# Mutating a minibinder against a Mycolicibacter immunity protein 35 domain

The surface covered by this binder was a patch of β-strands and neighbouring loops, where charged and hydroxyl-bearing side chains lay among aromatic and aliphatic ones. It belonged to an immunity protein 35 domain-containing protein from Mycolicibacter. Every structure and binding change described here was computed, and none was measured.

Target sequence: MSHASAVRGAPIDPELDTVLAEHGWILVDREGWSDTYDWPPSESDTTGDVTYLIITQPVPPLRTCPYRLCLVDGERLLYSTSDALVADLDAIEAYRFQRDKANREPPLNVFVHAALR

Starting binder, 93 residues: GKVYLLVRATEEQLKKAIEELKKLGLDKGIKIQAFKNVNMYLIDLSGIPGLDKEIKPKIVEAFIDHVPEVITNPREAKDIAKSLEKSDKIYAQ

Predicted complex (target, then binder):
């Protein structure tokens, strides 16, 4: 009990939570509106960053993409369903920091992928 | 730890959200970093007295009611703000 998880409560997406745990994703935060999972194999020797996934409860009317993936180099991919995320999961897990991409103009992020494209 | 929101808003929309927080007694201790070129604001909630699991949702709801977009995850909000700082610096030079 002295080392009980600081992250408690039911998963926002229990089926996906099981899949992520089986693959080795680590739940690192569960607060109110979101669960955050790290993918430690992606850790960059250059920045120390990792790919992470945020699963949010929908908050109408402002959210259409509750599955928010943040790749280790800062690129963001938004998924409206867990099935769409899972279809890409192997590629997501294989992705590694690309130093030459990080030295160019910043990639479009979550606001830009949805709003500016 | 630090508690952030990132909002897309005009100055008028942001003002209305802050006025809502004032009515709730929750506006003291808020710090705002503006990215006016792209109508975005990083809202640092860490200084709000008594911030907890009951108060934080009320603050988020005030922003949601008045602005078109809110990023509520603090890690994501900060990471996006860092990207905006890089873009703003490159554009300015």
């Amino acid at each position: 009990m002295s080392h009980a998880s600081a992250v408690r409560g039911a998963p926002i997406d229990p089926e996906l939570d099981t899949v992520l745990a089986e693959h080795g994703w680590i739940l690192v935060d569960r607060e109110g509106w979101s669960d955050t999972y790290d993918w430690p194999p992606s850790e960059s020797d250059t920045t120390g960053d990792v790919t992470y996934l945020i699963i949010t409860q929908p908050v109408p009317p402002l959210r259409t993409c509750p599955y928010r993936l943040c790749l280790v180099d800062g690129e963001r991919l938004l998924y409206s369903t867990s099935d769409a995320l899972v279809a890409d999961l192997d590629a997501i897990e294989a992705y590694r920091f690309q130093r030459d991409k990080a030295n160019r103009e910043p990639p479009l992020n979550v606001f830009v992928h949805a709003a500016l494209r | 730890g630090k508690v952030y929101l990132l909002v897309r808003a005009t100055e008028e929309q942001l003002k209305k959200a802050i006025e809502e927080l004032k009515k709730l007694g929750l506006d003291k201790g808020i710090k705002i970093q503006a990215f006016k070129n792209v109508n975005m604001y990083l809202i640092d909630l860490s200084g709000i007295p008594g911030l907890d699991k009951e108060i934080k949702p009320k603050i988020v709801e005030a922003f949601i009611d008045h602005v078109p977009e809110v990023i509520t995850n603090p890690r994501e909000a900060k990471d996006i703000a860092k990207s905006l700082e890089k873009s703003d610096k490159i554009y300015a030079q």

At the outset, the binder's second helix lay against target W33, its third helix ran past target Y52, I54 and R68, and N73 reached the target from the loop before that helix. Each mutant was built on, and compared with, the best design so far, called the working design.

## V67Y and E76D

This pair left the ranking about where it was and was not kept. Binder E76 had formed a salt bridge with target R68. The shorter aspartate paired with target R76 instead and still touched I54, while the binder shifted its pose. Either acid could apparently find an arginine here. Binder loop position 67 made no steady contact as valine or tyrosine.

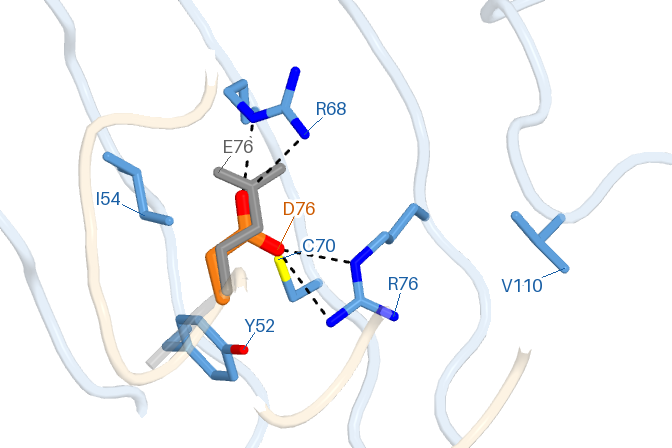
E76D (old side chain gray, new orange) among target residues Y52, I54, R68 and R76 (blue). In every panel, a dashed line is a polar contact in that particular model; the text counts only contacts that most of the models share.

## P57D and D88E

Together these gave a predicted gain and entered the working design. In the second helix, P57 had simply rested against target W33, whereas aspartate hydrogen-bonded to it, as a carboxylate can to an indole NH. The pose shifted, and binder I64 also reached W33. Position 88 made no steady contact before or after, so D57 seemed the likelier cause, although the two were not separated.

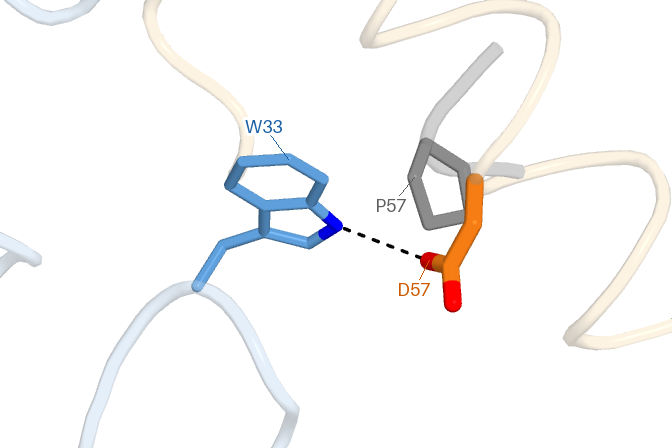
P57D beside target W33.

## E69D and E76H

With these mutations the design ranked far worse, and the complex could no longer be modelled reliably. Binder E76 had by then been bridging to target R68 and R76, while E69, in the fourth strand, had no steady partner. Histidine carries no negative charge to offer the arginines, a plausible explanation, though E69D may have contributed.

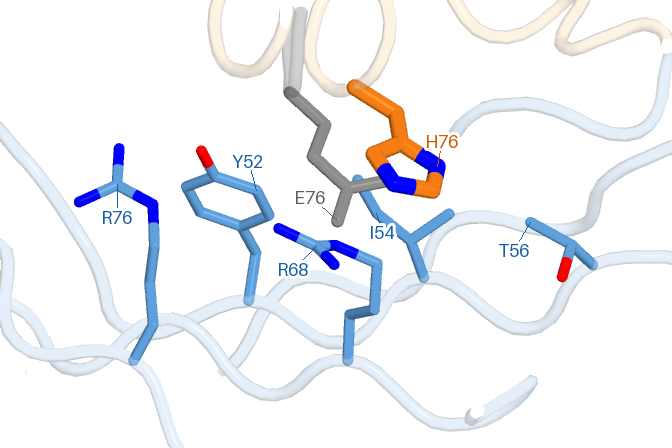
E76H with target Y52, I54, T56, R68 and R76.

## T72V

The modelled interface improved with T72V, which was carried forward. The binder's loop threonine had touched target W33; valine kept that contact and added L62. Exchanging a hydroxyl for a methyl preserves the branched shape and probably suited these nonpolar neighbours. Farther along the binder, L84, K86 and Y91 picked up target F111, P106 and L108, respectively.

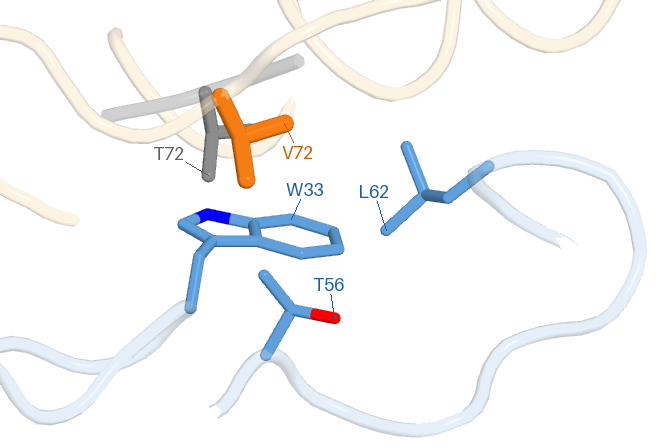
T72V with target W33, T56 and L62.

## D57G and R75K

A predicted loss followed from D57G with R75K. Glycine only grazed target W33 and gave up the hydrogen bond. In the third helix, lysine stayed against target Y52 but lacked the salt bridge that arginine had made with D38, perhaps because it is shorter and has no broad guanidinium group. Either change could have been responsible, and glycine may also have loosened its helix.

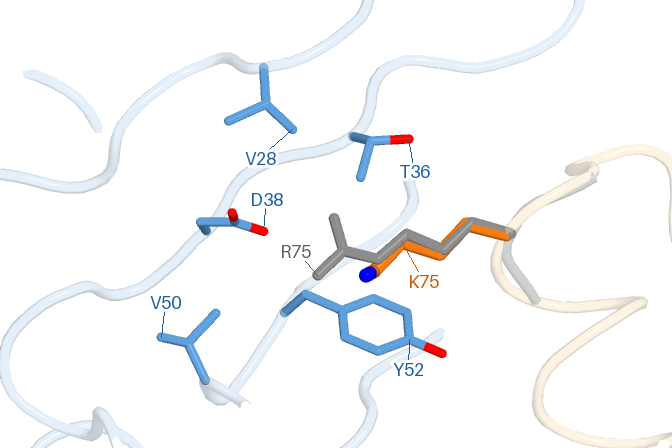
R75K with target V28, T36, D38, V50 and Y52.

## V60I and P68N

These made no appreciable difference to the ranking and were set aside. In the second helix, isoleucine leaned on target W33 as valine had, its extra carbon finding no new partner. Binder loop position 68 only brushed target P61, whether proline or asparagine.

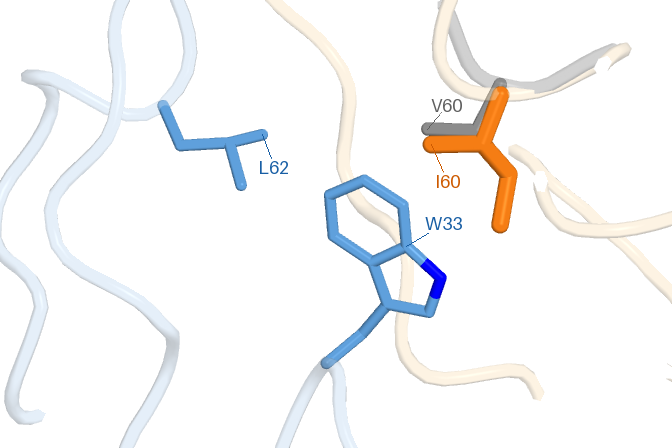
V60I with target W33 and L62.

## I71R and N73D

This combination produced a large predicted loss and left the binder without a trustworthy placement. Binder N73 had hydrogen-bonded to target S34 and T36 while lying against I54. Aspartate has the same shape, but cannot donate a hydrogen bond and would bring a charge into that site. Arginine at strand position 71, where isoleucine had skimmed target R68, might also have been repelled. The two effects could not be disentangled.

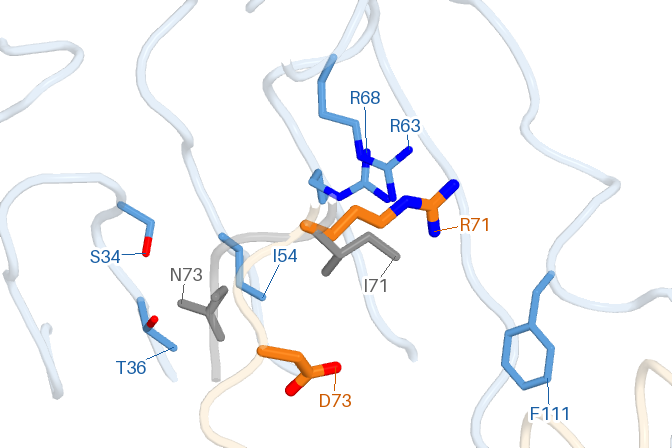
I71R and N73D, laid onto the working design's pose, with target S34, T36, I54, R63, R68 and F111.

## I90E and Y91N

The mutant carrying both ranked about level with the working design and was dropped. Near the binder's C-terminus, I90 had touched target E105 and P106, and Y91 had touched L108. Neither polar replacement held a steady contact, and other contacts lapsed too, which suggested that this end of the third helix contributed little.

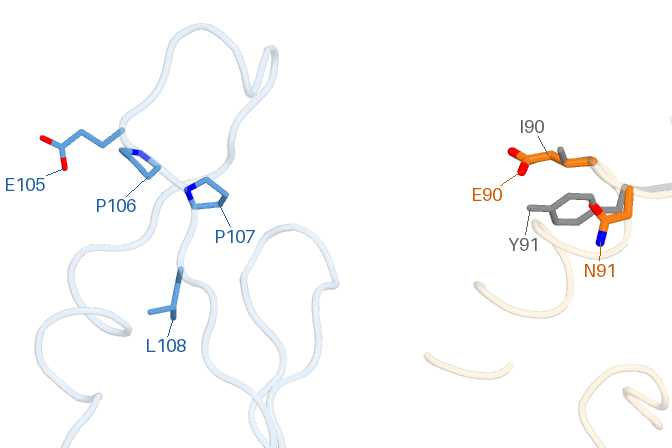
I90E and Y91N with target E105, P106, P107 and L108.

## D57A and N73S

The modelled interface deteriorated sharply with this pair. Alanine still touched target W33 and serine still touched I54, but the hydrogen bonds from both binder positions were gone. Serine was probably too short to span target S34 and T36 as asparagine had. Both mutants that replaced N73 thus fared very badly, although each carried a second mutation.

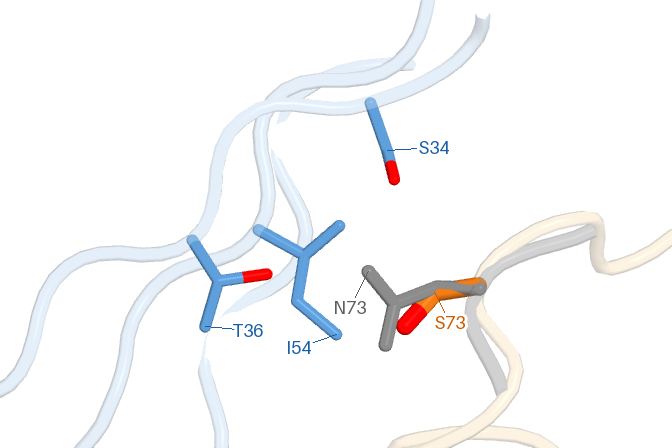
N73S with target S34, T36 and I54.

## S83K

On its own, S83K was predicted to be roughly neutral and was not retained. The serine, in the third helix, had no steady partner. Lysine reached target P106 and hydrogen-bonded to the backbone of G74, but binder L84, K86 and Y91 lost their contacts. One set of peripheral interactions seemed to have been traded for another.

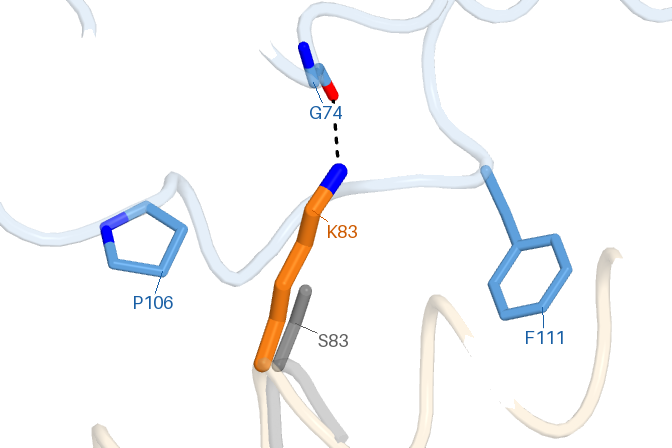
S83K with target G74, P106 and F111.

## D57N and L84T

This mutant ranked worse. Asparagine preserved both the packing and the hydrogen bond with target W33, though a neutral amide may be a weaker partner than a carboxylate. Threonine lost the leucine's contact with target F111, and the salt bridge from binder K56 to target E31 also disappeared. The F111 contact had lapsed in neutral mutants too, so it was an unconvincing explanation by itself.

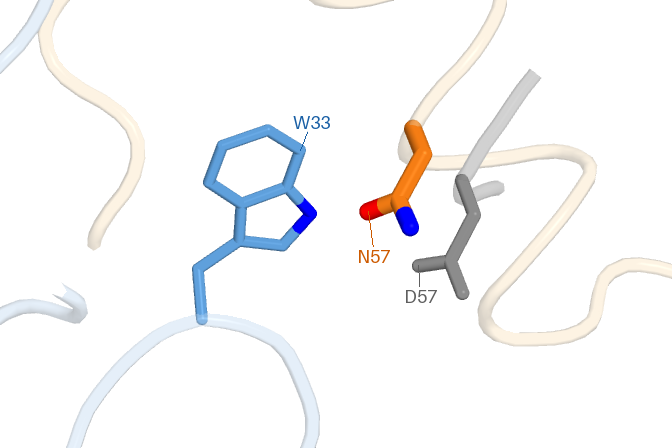
D57N beside target W33.

## E76M

E76M alone was expected to hurt badly, and no dependable binding arrangement emerged. The binder's glutamate had lain against target I54 and formed a salt bridge with R68. Methionine offers similar length and a good packing surface, but no charge. Together with the tolerated aspartate and the poorly ranked histidine mutant, this argued that the position needed an acid.

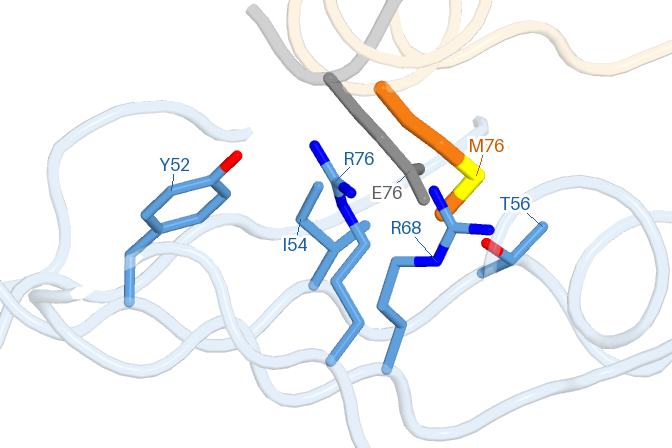
E76M with target Y52, I54, T56, R68 and R76.

## D57E

Lengthening the acid with D57E brought a predicted loss. Glutamate remained against target W33 but made no hydrogen bond, and binder I64 lost contact with the same ring. Since the charge was unchanged, the extra methylene probably put the carboxylate in the wrong place.

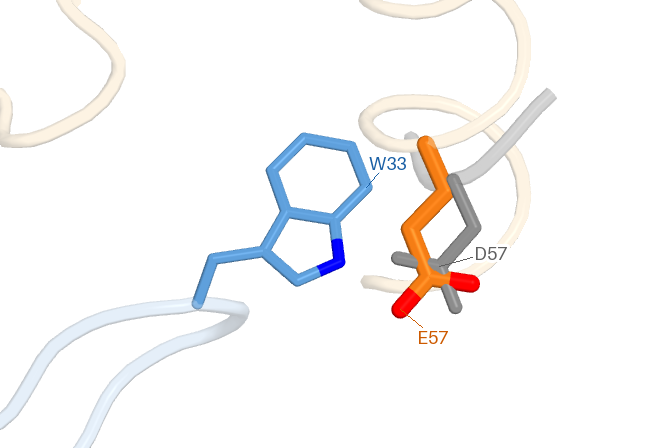
D57E beside target W33.

## E61M and Y91L

The design ranked better with these two, and both joined the working design. In the second helix, methionine lay against target W33 as glutamate had, and its flexible, nonpolar side chain plausibly suited the indole better. Leucine at 91 gave up the tyrosine's contact with target L108, and binder L84 left F111. That made M61 the more likely source of the predicted gain, but it was never tested alone.

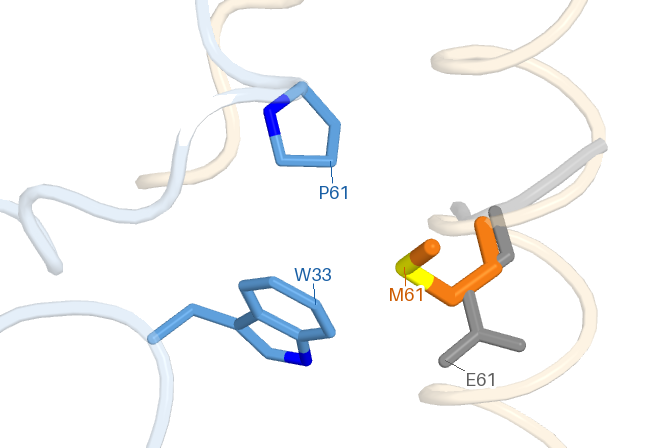
E61M with target W33 and P61.

## P68A and I71M

Here the modelled interface deteriorated. Binder position 68 stayed marginal, brushing target L62 instead of R63, while methionine at 71 gained contact with target F111. The contacts did not explain the result. Removing a loop proline and a β-branched strand residue may have made the binder less rigid.

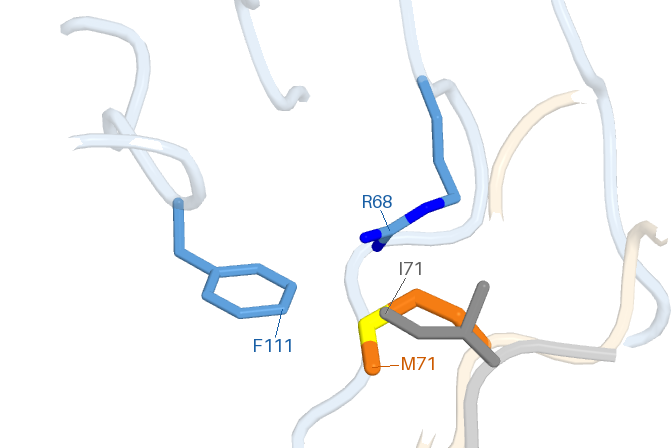
I71M with target R68 and F111.

## I80D

I80D was expected to hurt. In the third helix, isoleucine had rested against target R76, and aspartate formed a salt bridge with it instead. An arginine also offers a hydrocarbon stem, and the new ion pair may not have repaid the lost nonpolar packing and the cost of stripping water from the charges.

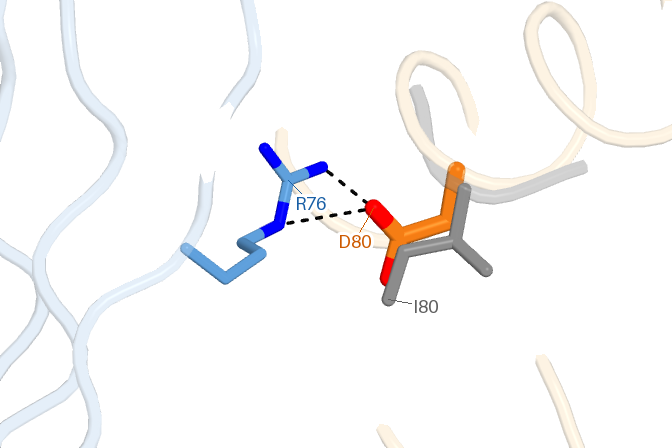
I80D beside target R76.

## The final design

The best design overall carried P57D, E61M, T72V, D88E and Y91L. It ranked far better than the start, and its interface was predicted with confidence.

Final binder: GKVYLLVRATEEQLKKAIEELKKLGLDKGIKIQAFKNVNMYLIDLSGIPGLDKEIKDKIVMAFIDHVPEVIVNPREAKDIAKSLEKSEKILAQ

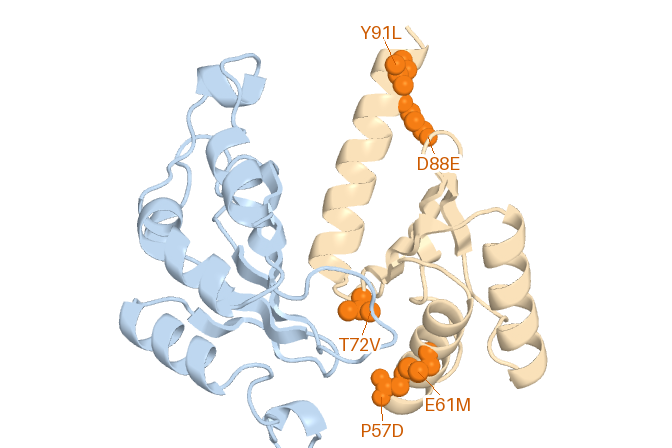
The whole final complex, with the target pale blue, the binder pale orange and side chains that differ from the start as orange spheres.

## What the predictions favored on this target

Around target W33, the predictions favored nonpolar side chains at binder positions 60, 61, 64 and 72, with aspartate at 57 placed to accept a hydrogen bond. Valine at 72 was an isolated improvement, whereas the case for M61 was inferred from a pair. Every mutant that replaced D57 ranked lower, even with glutamate. Nearby, binder K56 paired with target E31.

Across the target's strands, the preferred chemistry was polar and specific. The clearest requirement was an acid at binder position 76, facing the target's arginines. Paired mutations also supported asparagine at 73 for target S34 and T36 and, less firmly, arginine at 75 for target D38. Binder D79 hydrogen-bonded to target Y52 but was never varied.

The changes to avoid were removing the charge at 76, disturbing the hydrogen bonds at 57 and 73, and swapping isoleucine at 80 for aspartate, despite the salt bridge it offered. Contacts with the target's C-terminal stretch, from E105 to F111, came and went with little relation to the ranking, and the final design did without them.